A lone tryptophan near the end of the chain marks one edge of the binding site on this target, a ribbon-helix-helix protein CopG domain-containing protein. Beside it lies a hydrophobic surface formed by several helices, bordered by basic side chains and an exposed strand.

The target sequence: MAKEKNPKSETLSFTLPKTLRLELSAIIETGYYDSVSEFLRDAMRNILLNRKDLRIAIASVLYKEGKISFGKAVEIANVNYEEMKSILLEKGMKRRSGSETKEEVRASLEKFKNWKKS

The starting design, an 87-residue minibinder: SDYIELDAESVIALFIFIMMLLAIADEYPDDEEGFRKEGSKLRQEVLEENKDSKHADGIKEVASEIYDLLAEENKMEVAKRAAAANQ

Predicted structure:
């Protein structure tokens, strides 16, 4: 079932400067971070802590793609089970069908779990 | 233009891509070929999953820029570890 009273009412537009590489590389020069990867980890962790809507969106995408279980999606979204069920139903999410082998899914999840622990 | 236009779905896809690419960097801190192989595979998967997006070109550009930065960082980390192992 398609989510939306109007397909365009919740669409957001974002822009990134074409100097993105230069801006990210300059982070090392500030002395606040030792690497671009350190900056990206910190920025993304802080965004997830402060943006419930983003946590829900990421968990929903990962679940739709068959990369995580429903229980894991609840954990990432940091909502209760009933709220997550309502969110996925509203988005028209089908029961996921894995096109990946079981081994590929497990490997992706292990990489994701390790990032989350760090 | 001077800007890459994206929508919320594209930003989420890139966020997930970056999270997973960082995990690959942690897995291969001493293996440049391993990072290149797995990171390139991940980038290709993100491009394929988003090939029908009206922002497919923007996703490709940003993903490639981030991949290039982290690949260079991995290359430097590999060299640093090789130098330390010779002490």
């Amino acid at each position: 079932m398609a989510k939306e009273k109007n397909p365009k009412s919740e669409t957001l537009s974002f822009t990134l400067p074409k100097t993105l590489r230069l801006e990210l590389s300059a982070i090392i020069e500030t002395g606040y971070y030792d690497s671009v990867s350190e900056f990206l980890r910190d920025a993304m962790r802080n965004i997830l802590l402060n943006r419930k809507d983003l946590r829900i969106a990421i968990a929903s995408v990962l679940y739709k793609e068959g990369k995580i279980s429903f229980g894991k999606a609840v954990e990432i979204a940091n909502v209760n089970y009933e709220e997550m069920k309502s969110i996925l139903l509203e988005k028209g999410m089908k029961r996921r069908s894995g096109s990946e082998t079981k081994e590929e899914v497990r490997a992706s999840l292990e990489k994701f779990k390790n990032w989350k622990k760090s | 233009s001077d800007y890459i236009e994206l929508d919320a779905e594209s930003v989420i896809a890139l966020f997930i891509f970056i999270m997973m690419l960082l995990a690959i960097a942690d897995e291969y801190p001493d293996d440049e070929e391993g990072f290149r192989k797995e990171g390139s595979k991940l980038r290709q998967e993100v491009l394929e999953e988003n090939k029908d997006s009206k922002h497919a070109d923007g996703i490709k550009e940003v993903a490639s820029e981030i991949y290039d930065l982290l690949a260079e960082e991995n290359k430097m980390e590999v060299a640093k570890r090789a130098a330390a192992a010779n002490q």

All structures and effects on binding described here were computed rather than measured, and may be mistaken.

In the starting model, a short binder strand paired with the target backbone at F14 and L16. The binder's first helix ran across the hydrophobic surface toward the tryptophan, W115, while its third helix lay against target R21, L24 and S37. Each mutant carried substitutions in the binder and was compared with the working design, the best sequence up to that point.

The first mutant was F15L, in the first helix, where the phenylalanine rested against target M44, I47, L48 and I58. It came out ahead in the prediction and became the working design. The leucine retained only M44 and I58, while binder L70 gained contact with target L40. A smaller hydrophobic side chain may have let the helices settle together more comfortably, even though it touched less itself.

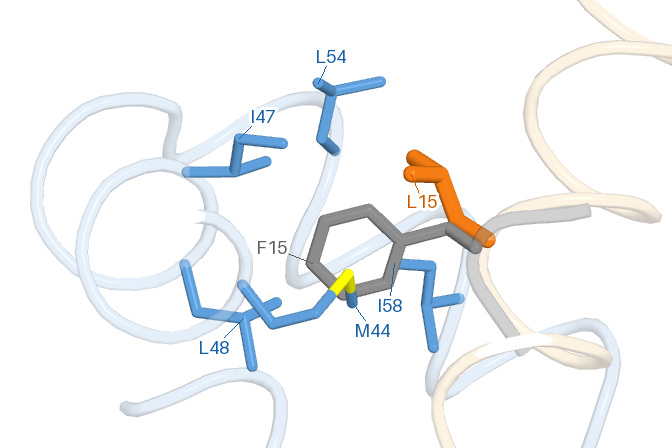
F15L among target M44, I47, L48, L54 and I58, with the old side chain in gray, the new one in orange and target residues in blue. The close-ups each come from a single predicted structure, whose polar contacts are dashed; the text follows the consensus of the predictions, so the two can differ.

E65I replaced a third-helix glutamate that formed a salt bridge with target R21 and a hydrogen bond to its backbone. The substitution was predicted to improve binding and was carried forward. Isoleucine packed against target L20 and R21; elsewhere, binder I12 reached target V61, and binder M19 reached target L48. Arginine has a hydrocarbon stem below its charged tip, and that stem and the neighboring leucine probably offered a better home to a nonpolar residue.

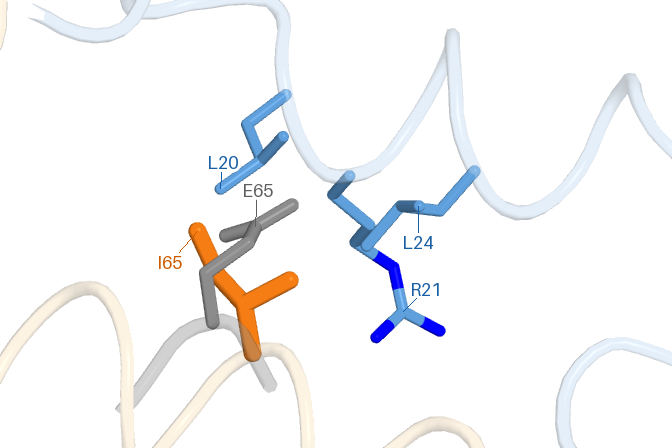
E65I beside target L20, R21 and L24.

In S1D/M19E/E73N, the original serine only grazed target K18, the methionine lay among target M44, L48, I58, F112 and W115, and the glutamate hydrogen-bonded to target V36 and S37. This mutant fell far behind in the prediction. D1 had no lasting partner, E19 kept only M44, and N73 made just glancing contact. Burying a carboxylate in a hydrophobic pocket is usually costly, as is removing one from backbone amides at the start of a helix, so either change could have been responsible.

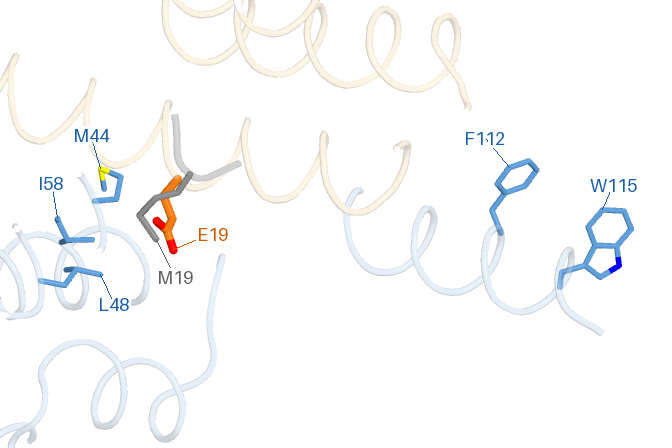
M19E with target M44, L48, I58, F112 and W115.

A8F/L22V/I65Y altered an alanine that contacted target L12, a leucine set among target S37, L40, R41 and W115, and the isoleucine lying on target L20 and R21. Together they were predicted to weaken binding greatly. Both rings found extra partners on the target, F14, L54 and A57 for F8 and L24 for Y65, but V22 lost S37, and binder V62 parted from target L20. The shorter valine or crowding by a ring may have outweighed the added packing.

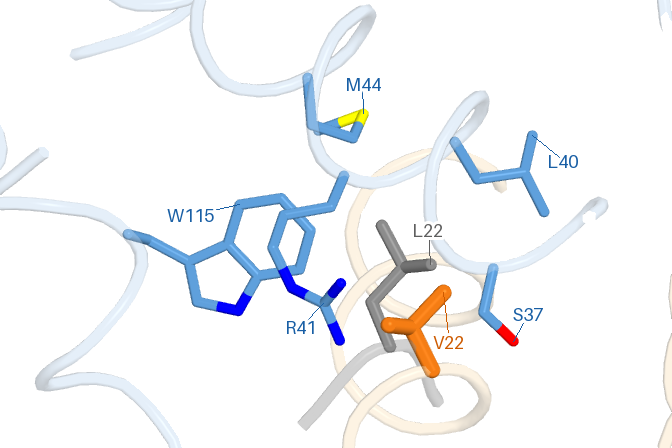
L22V with target S37, L40, R41, M44 and W115.

The same valine appeared in I4S/L22V/L69I. Binder I4 had paired with the backbone of target L16 and packed against L16 and K18, while binder L69 had covered target R21, L24 and V36. The prediction put this mutant far behind. S4 lost steady contact, including the backbone pairing, V22 touched only R41, and I69 only V36. Packing thinned in separate parts of the interface at once, which probably explains the loss without singling out a substitution.

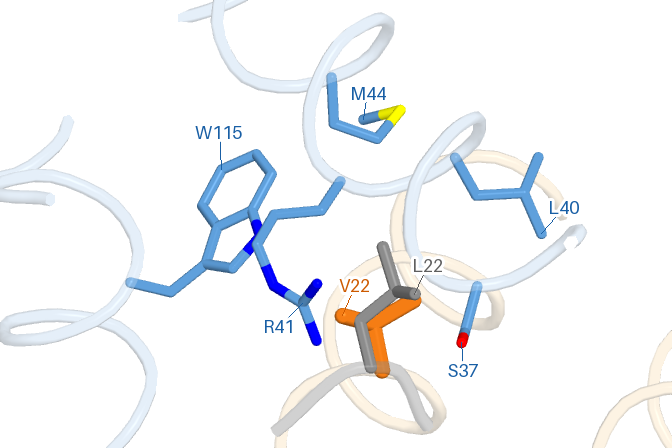
L22V, from I4S/L22V/L69I, near target S37, L40, R41, M44 and W115.

L22I changed only the leucine that sat against target S37, L40, R41 and W115. Predicted binding was about the same, and the working design kept its leucine. Isoleucine held all those partners except S37, suggesting that an aliphatic side chain of equal size could serve here and that this contact with S37 was dispensable.

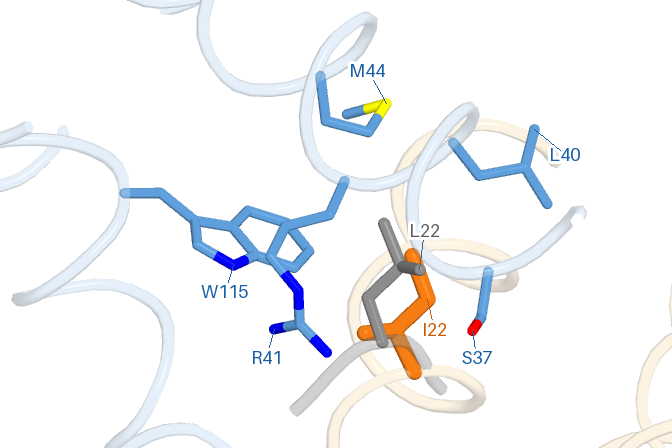
L22I amid target S37, L40, R41, M44 and W115.

With L22Y, an aromatic ring took that leucine's place between target L40, R41 and W115. It was predicted to impair binding severely. The tyrosine hydrogen-bonded to the backbone of target S37 but no longer touched W115. Binder E73 also lost its hydrogen bond to the S37 side chain, and binder I18 and M19 lost target L40 and L48, respectively. The ring was probably too bulky to fit without disturbing its neighbors.

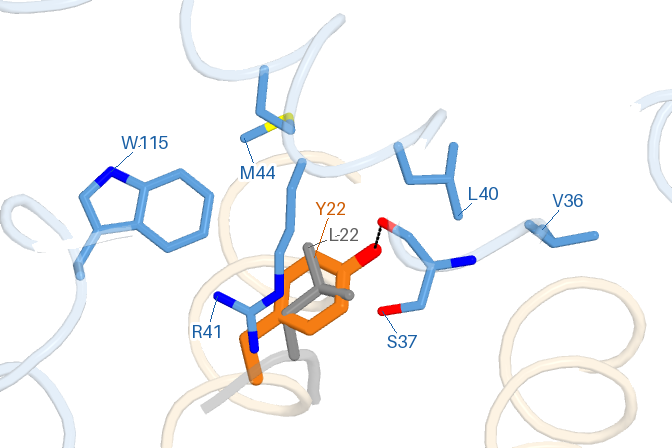
L22Y alongside target V36, S37, L40, R41, M44 and W115.

L22K put a lysine where the leucine had packed on target L40, R41 and their neighbors. The mutant came out far behind in the prediction, and the binder could not be placed reliably on the target. There were therefore no new contacts to interpret, though a positive charge between hydrophobic side chains and an arginine would be expected to fit poorly.

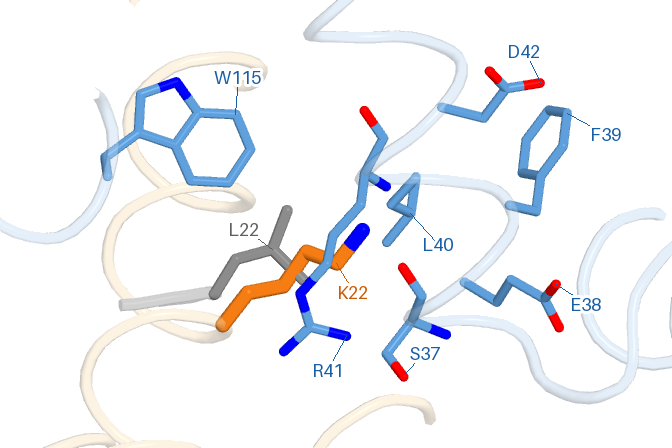
L22K laid onto the working design's pose, near target S37, L40, R41 and W115.

Earlier in the first helix, I16F replaced an isoleucine that touched target I58, V61 and L62. A large weakening of binding was predicted. The phenylalanine kept only L62 and the binder shifted, separating its M19 from target L48 and its L22 from target W115. The space apparently could not take a broad, rigid ring.

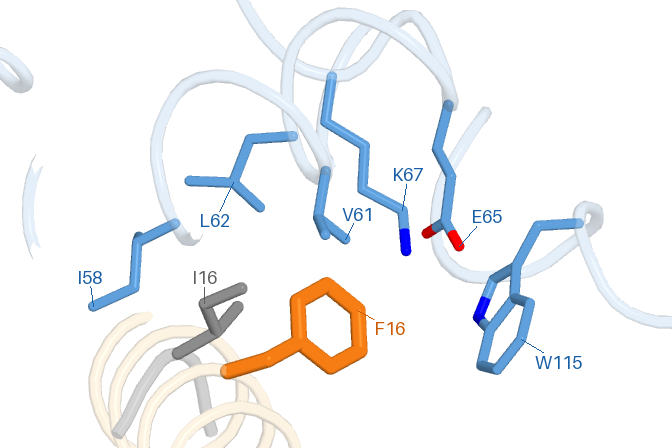
I16F facing target I58, V61, L62, E65, K67 and W115.

I16Y exchanged the same isoleucine, on target I58, V61 and L62, for tyrosine. It too was predicted to impair binding greatly. Y16 lay against target L62 and K67, away from I58 and V61, while binder M19 lost target L48 and F112 and binder L22 lost target W115. Both rings thus disturbed contacts farther along the helix, suggesting that a compact residue at position 16 lets the whole helix lie close.

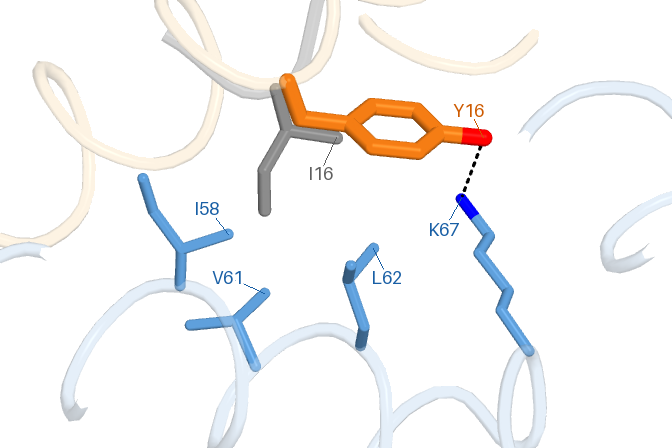
I16Y next to target I58, V61, L62 and K67.

E5N/D7A/E61K replaced three acidic residues. E5 brushed target F14 and T15, D7 brushed target L12, and E61 formed a salt bridge with target K18. The combination came out behind in the prediction. N5 remained marginal, A7 and K61 had no stable partners, and packing was lost between binder I4 and target L16 and between binder L22 and target W115. A more positive binder may suit this site's basic rim less well, although the individual effects could not be separated.

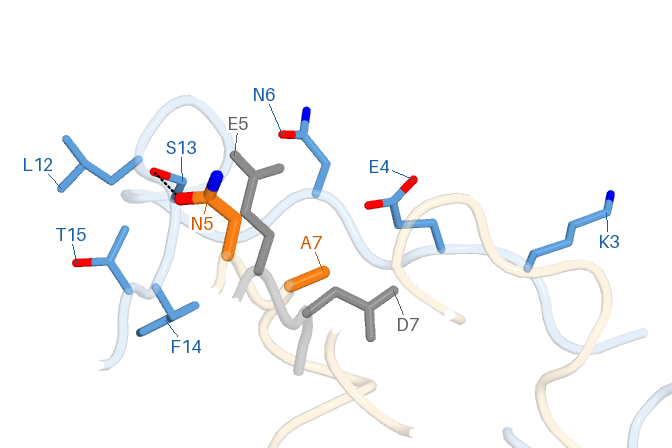
E5N and D7A near target L12, S13, F14 and T15.

E61D shortened the glutamate that paired with target K18 while preserving its charge. The prediction was essentially level, so the working design stood. The aspartate made no steady contact, implying that the salt bridge contributed little. Binder L22 lost target W115 here as well, so that loss alone was unlikely to explain the earlier setbacks.

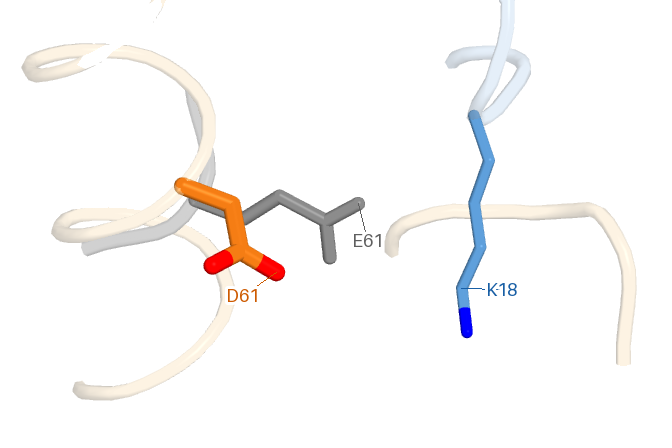
E61D and target K18.

On the binder strand, I4L replaced the isoleucine that packed against target L16 and K18. It was predicted to weaken binding. Leucine preserved the backbone pairing and the K18 contact but stopped packing on L16, although binder Y3 now touched that residue; binder M19 also lost target L48. Isoleucine branches close to the backbone, a shape that favors strands, and it may have fitted better in this design.

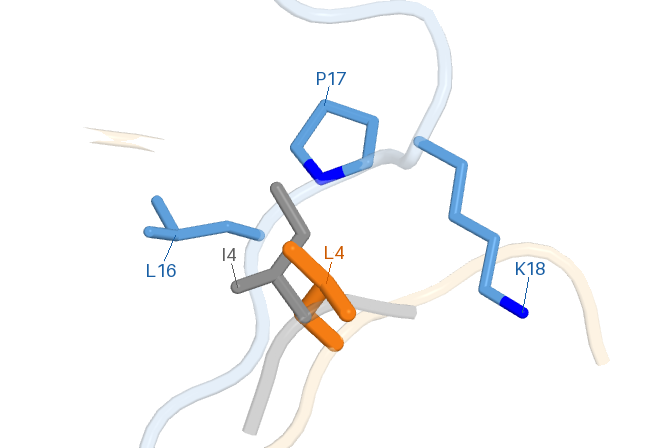
I4L against target L16, P17 and K18.

Y3W enlarged the adjacent aromatic residue, which rested on target T15 and P17. Predicted binding hardly moved, and the substitution was not kept. Tryptophan retained both partners and added target L16. Presumably tyrosine already covered the useful surface at this end of the strand.

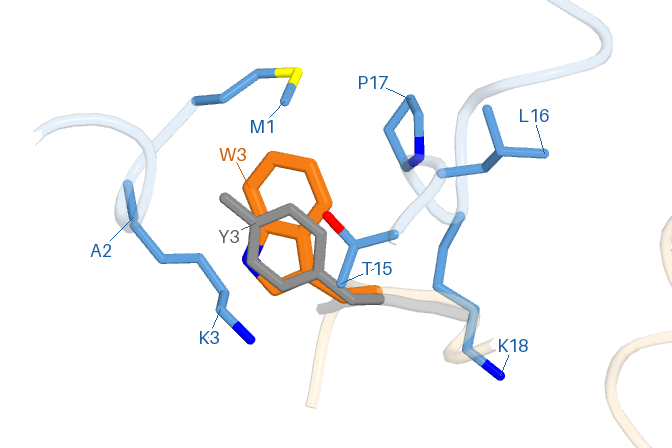
Y3W with target T15, L16, P17 and K18.

A8F/I12V/M20E lay entirely in the first helix. The alanine had packed on target L12 and bonded to its backbone, the isoleucine had touched target A57, I58 and V61, and the methionine had leaned on target F112. This mutant was predicted to strengthen binding and became the working design. F8 left L12 for target F14, D53, L54 and A57, and V12 kept A57 and I58. E20 stayed against F112 while forming salt bridges with target K67 and K111, and binder L15 gained target I47 and L54. The smaller valine may have made room for the ring one turn away, while the glutamate complemented the lysines. No single substitution could take the credit, but the result showed that F8, also present in an earlier mutant that fell far behind, could be accommodated.

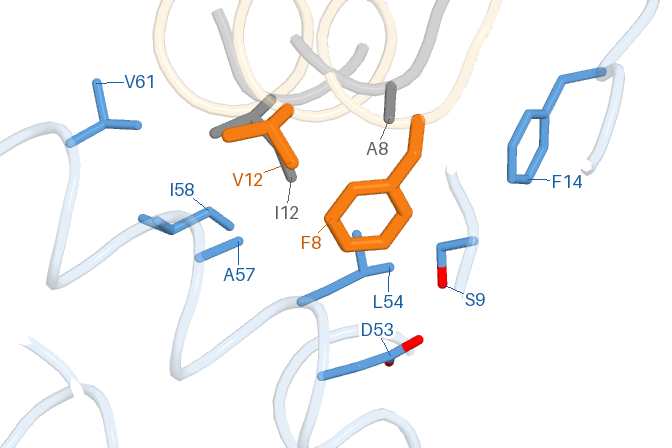
A8F and I12V among target F14, D53, L54, A57, I58 and V61.

A23G/I65T/N74H changed an alanine that skimmed target K111, the isoleucine on target L20 and R21, and an asparagine with no regular partner. It came out about even in the prediction and was not adopted. G23 and H74 made no persistent contact, and binder E61 lost its salt bridge to target K18. T65 still packed on L20 and R21, so a smaller branched residue apparently sufficed there, at least in this combination.

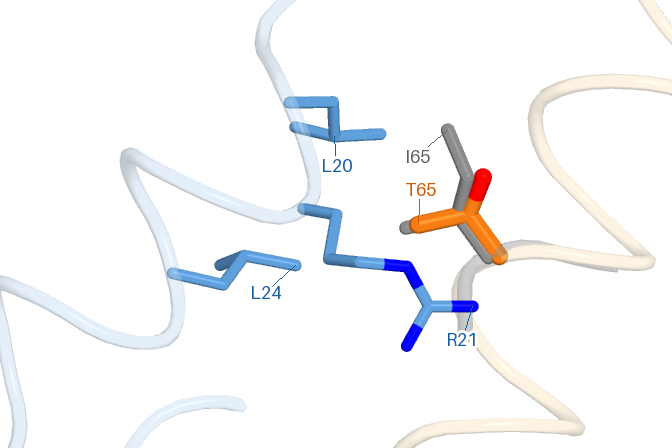
I65T beside target L20, R21 and L24.

I4L/K54E/E77K combined a change to the strand isoleucine, which lay on target L16 and K18, with charge reversals at two positions lacking steady target contact. No appreciable change in binding was predicted, and the working design stayed. L4 again kept its backbone bond but lost its packing on L16. E54 remained free, K77 grazed target S37, and binder A23 gained target K111. The contacts did not explain why leucine was tolerated this time; the charge reversals or the altered first helix may have offset its cost.

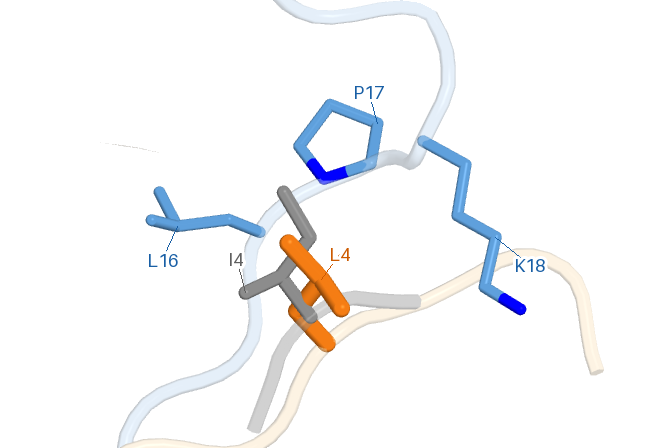
I4L, from I4L/K54E/E77K, with target L16, P17 and K18.

In L15P/D26R/L69F, the first leucine had been seated among target M44, I47, L54 and I58, the aspartate had formed a salt bridge with target R41, and the second leucine had touched target R21 and L24. Binding was predicted to weaken sharply, and no dependable arrangement of the complex emerged. Proline could have disrupted the first helix, and arginine could have repelled R41, but neither effect could be distinguished from that of the phenylalanine.

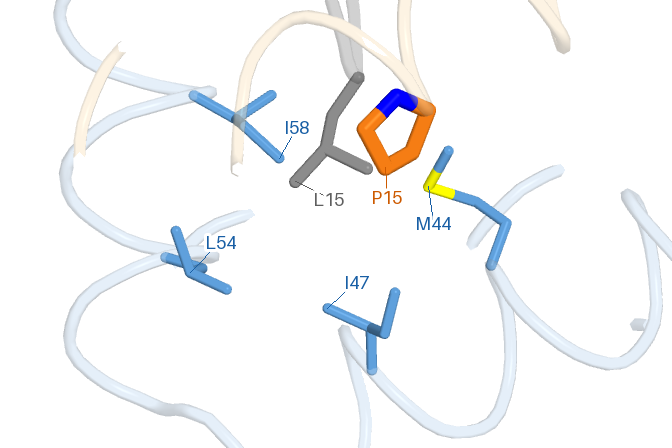
L15P laid onto the working design's pose, with target M44, I47, L54 and I58.

The best design overall carried A8F/I12V/F15L/M20E/E65I and came out far ahead of the starting design in the prediction, with a confidently modelled interface.

Its sequence: SDYIELDFESVVALLIFIMELLAIADEYPDDEEGFRKEGSKLRQEVLEENKDSKHADGIKEVASIIYDLLAEENKMEVAKRAAAANQ

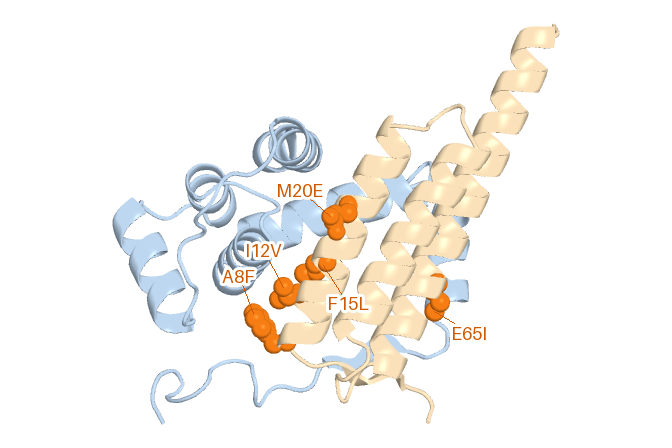
The whole final complex, with the target in pale blue, the binder in pale orange and side chains that differ from the start as orange spheres.

Against this target, the predictions favored a binder whose first helix presented closely fitted hydrophobic side chains: leucine over phenylalanine at 15, isoleucine at 16, methionine at 19 beside target F112 and W115, and leucine or isoleucine at 22. Phenylalanine at 8, valine at 12 and glutamate at 20 were favored as a set. On either side, the best design paired its strand with target F14 and L16 through binder L6 and I4, and laid its nonpolar I65, L69 and L70 on the target helices. Its polar contacts came largely from acidic residues, with E20 meeting target K67 and K111, D26 meeting target R41, and E73 meeting the backbone of target V36 and S37.

The predictions argued most clearly against aromatic rings at binder position 16 and tyrosine or lysine at 22. On the less direct evidence of combined substitutions, they also disfavored a charge at 19, valine at 22, serine at 4, proline within the first helix, and the removal of acidic residues facing the target's basic rim.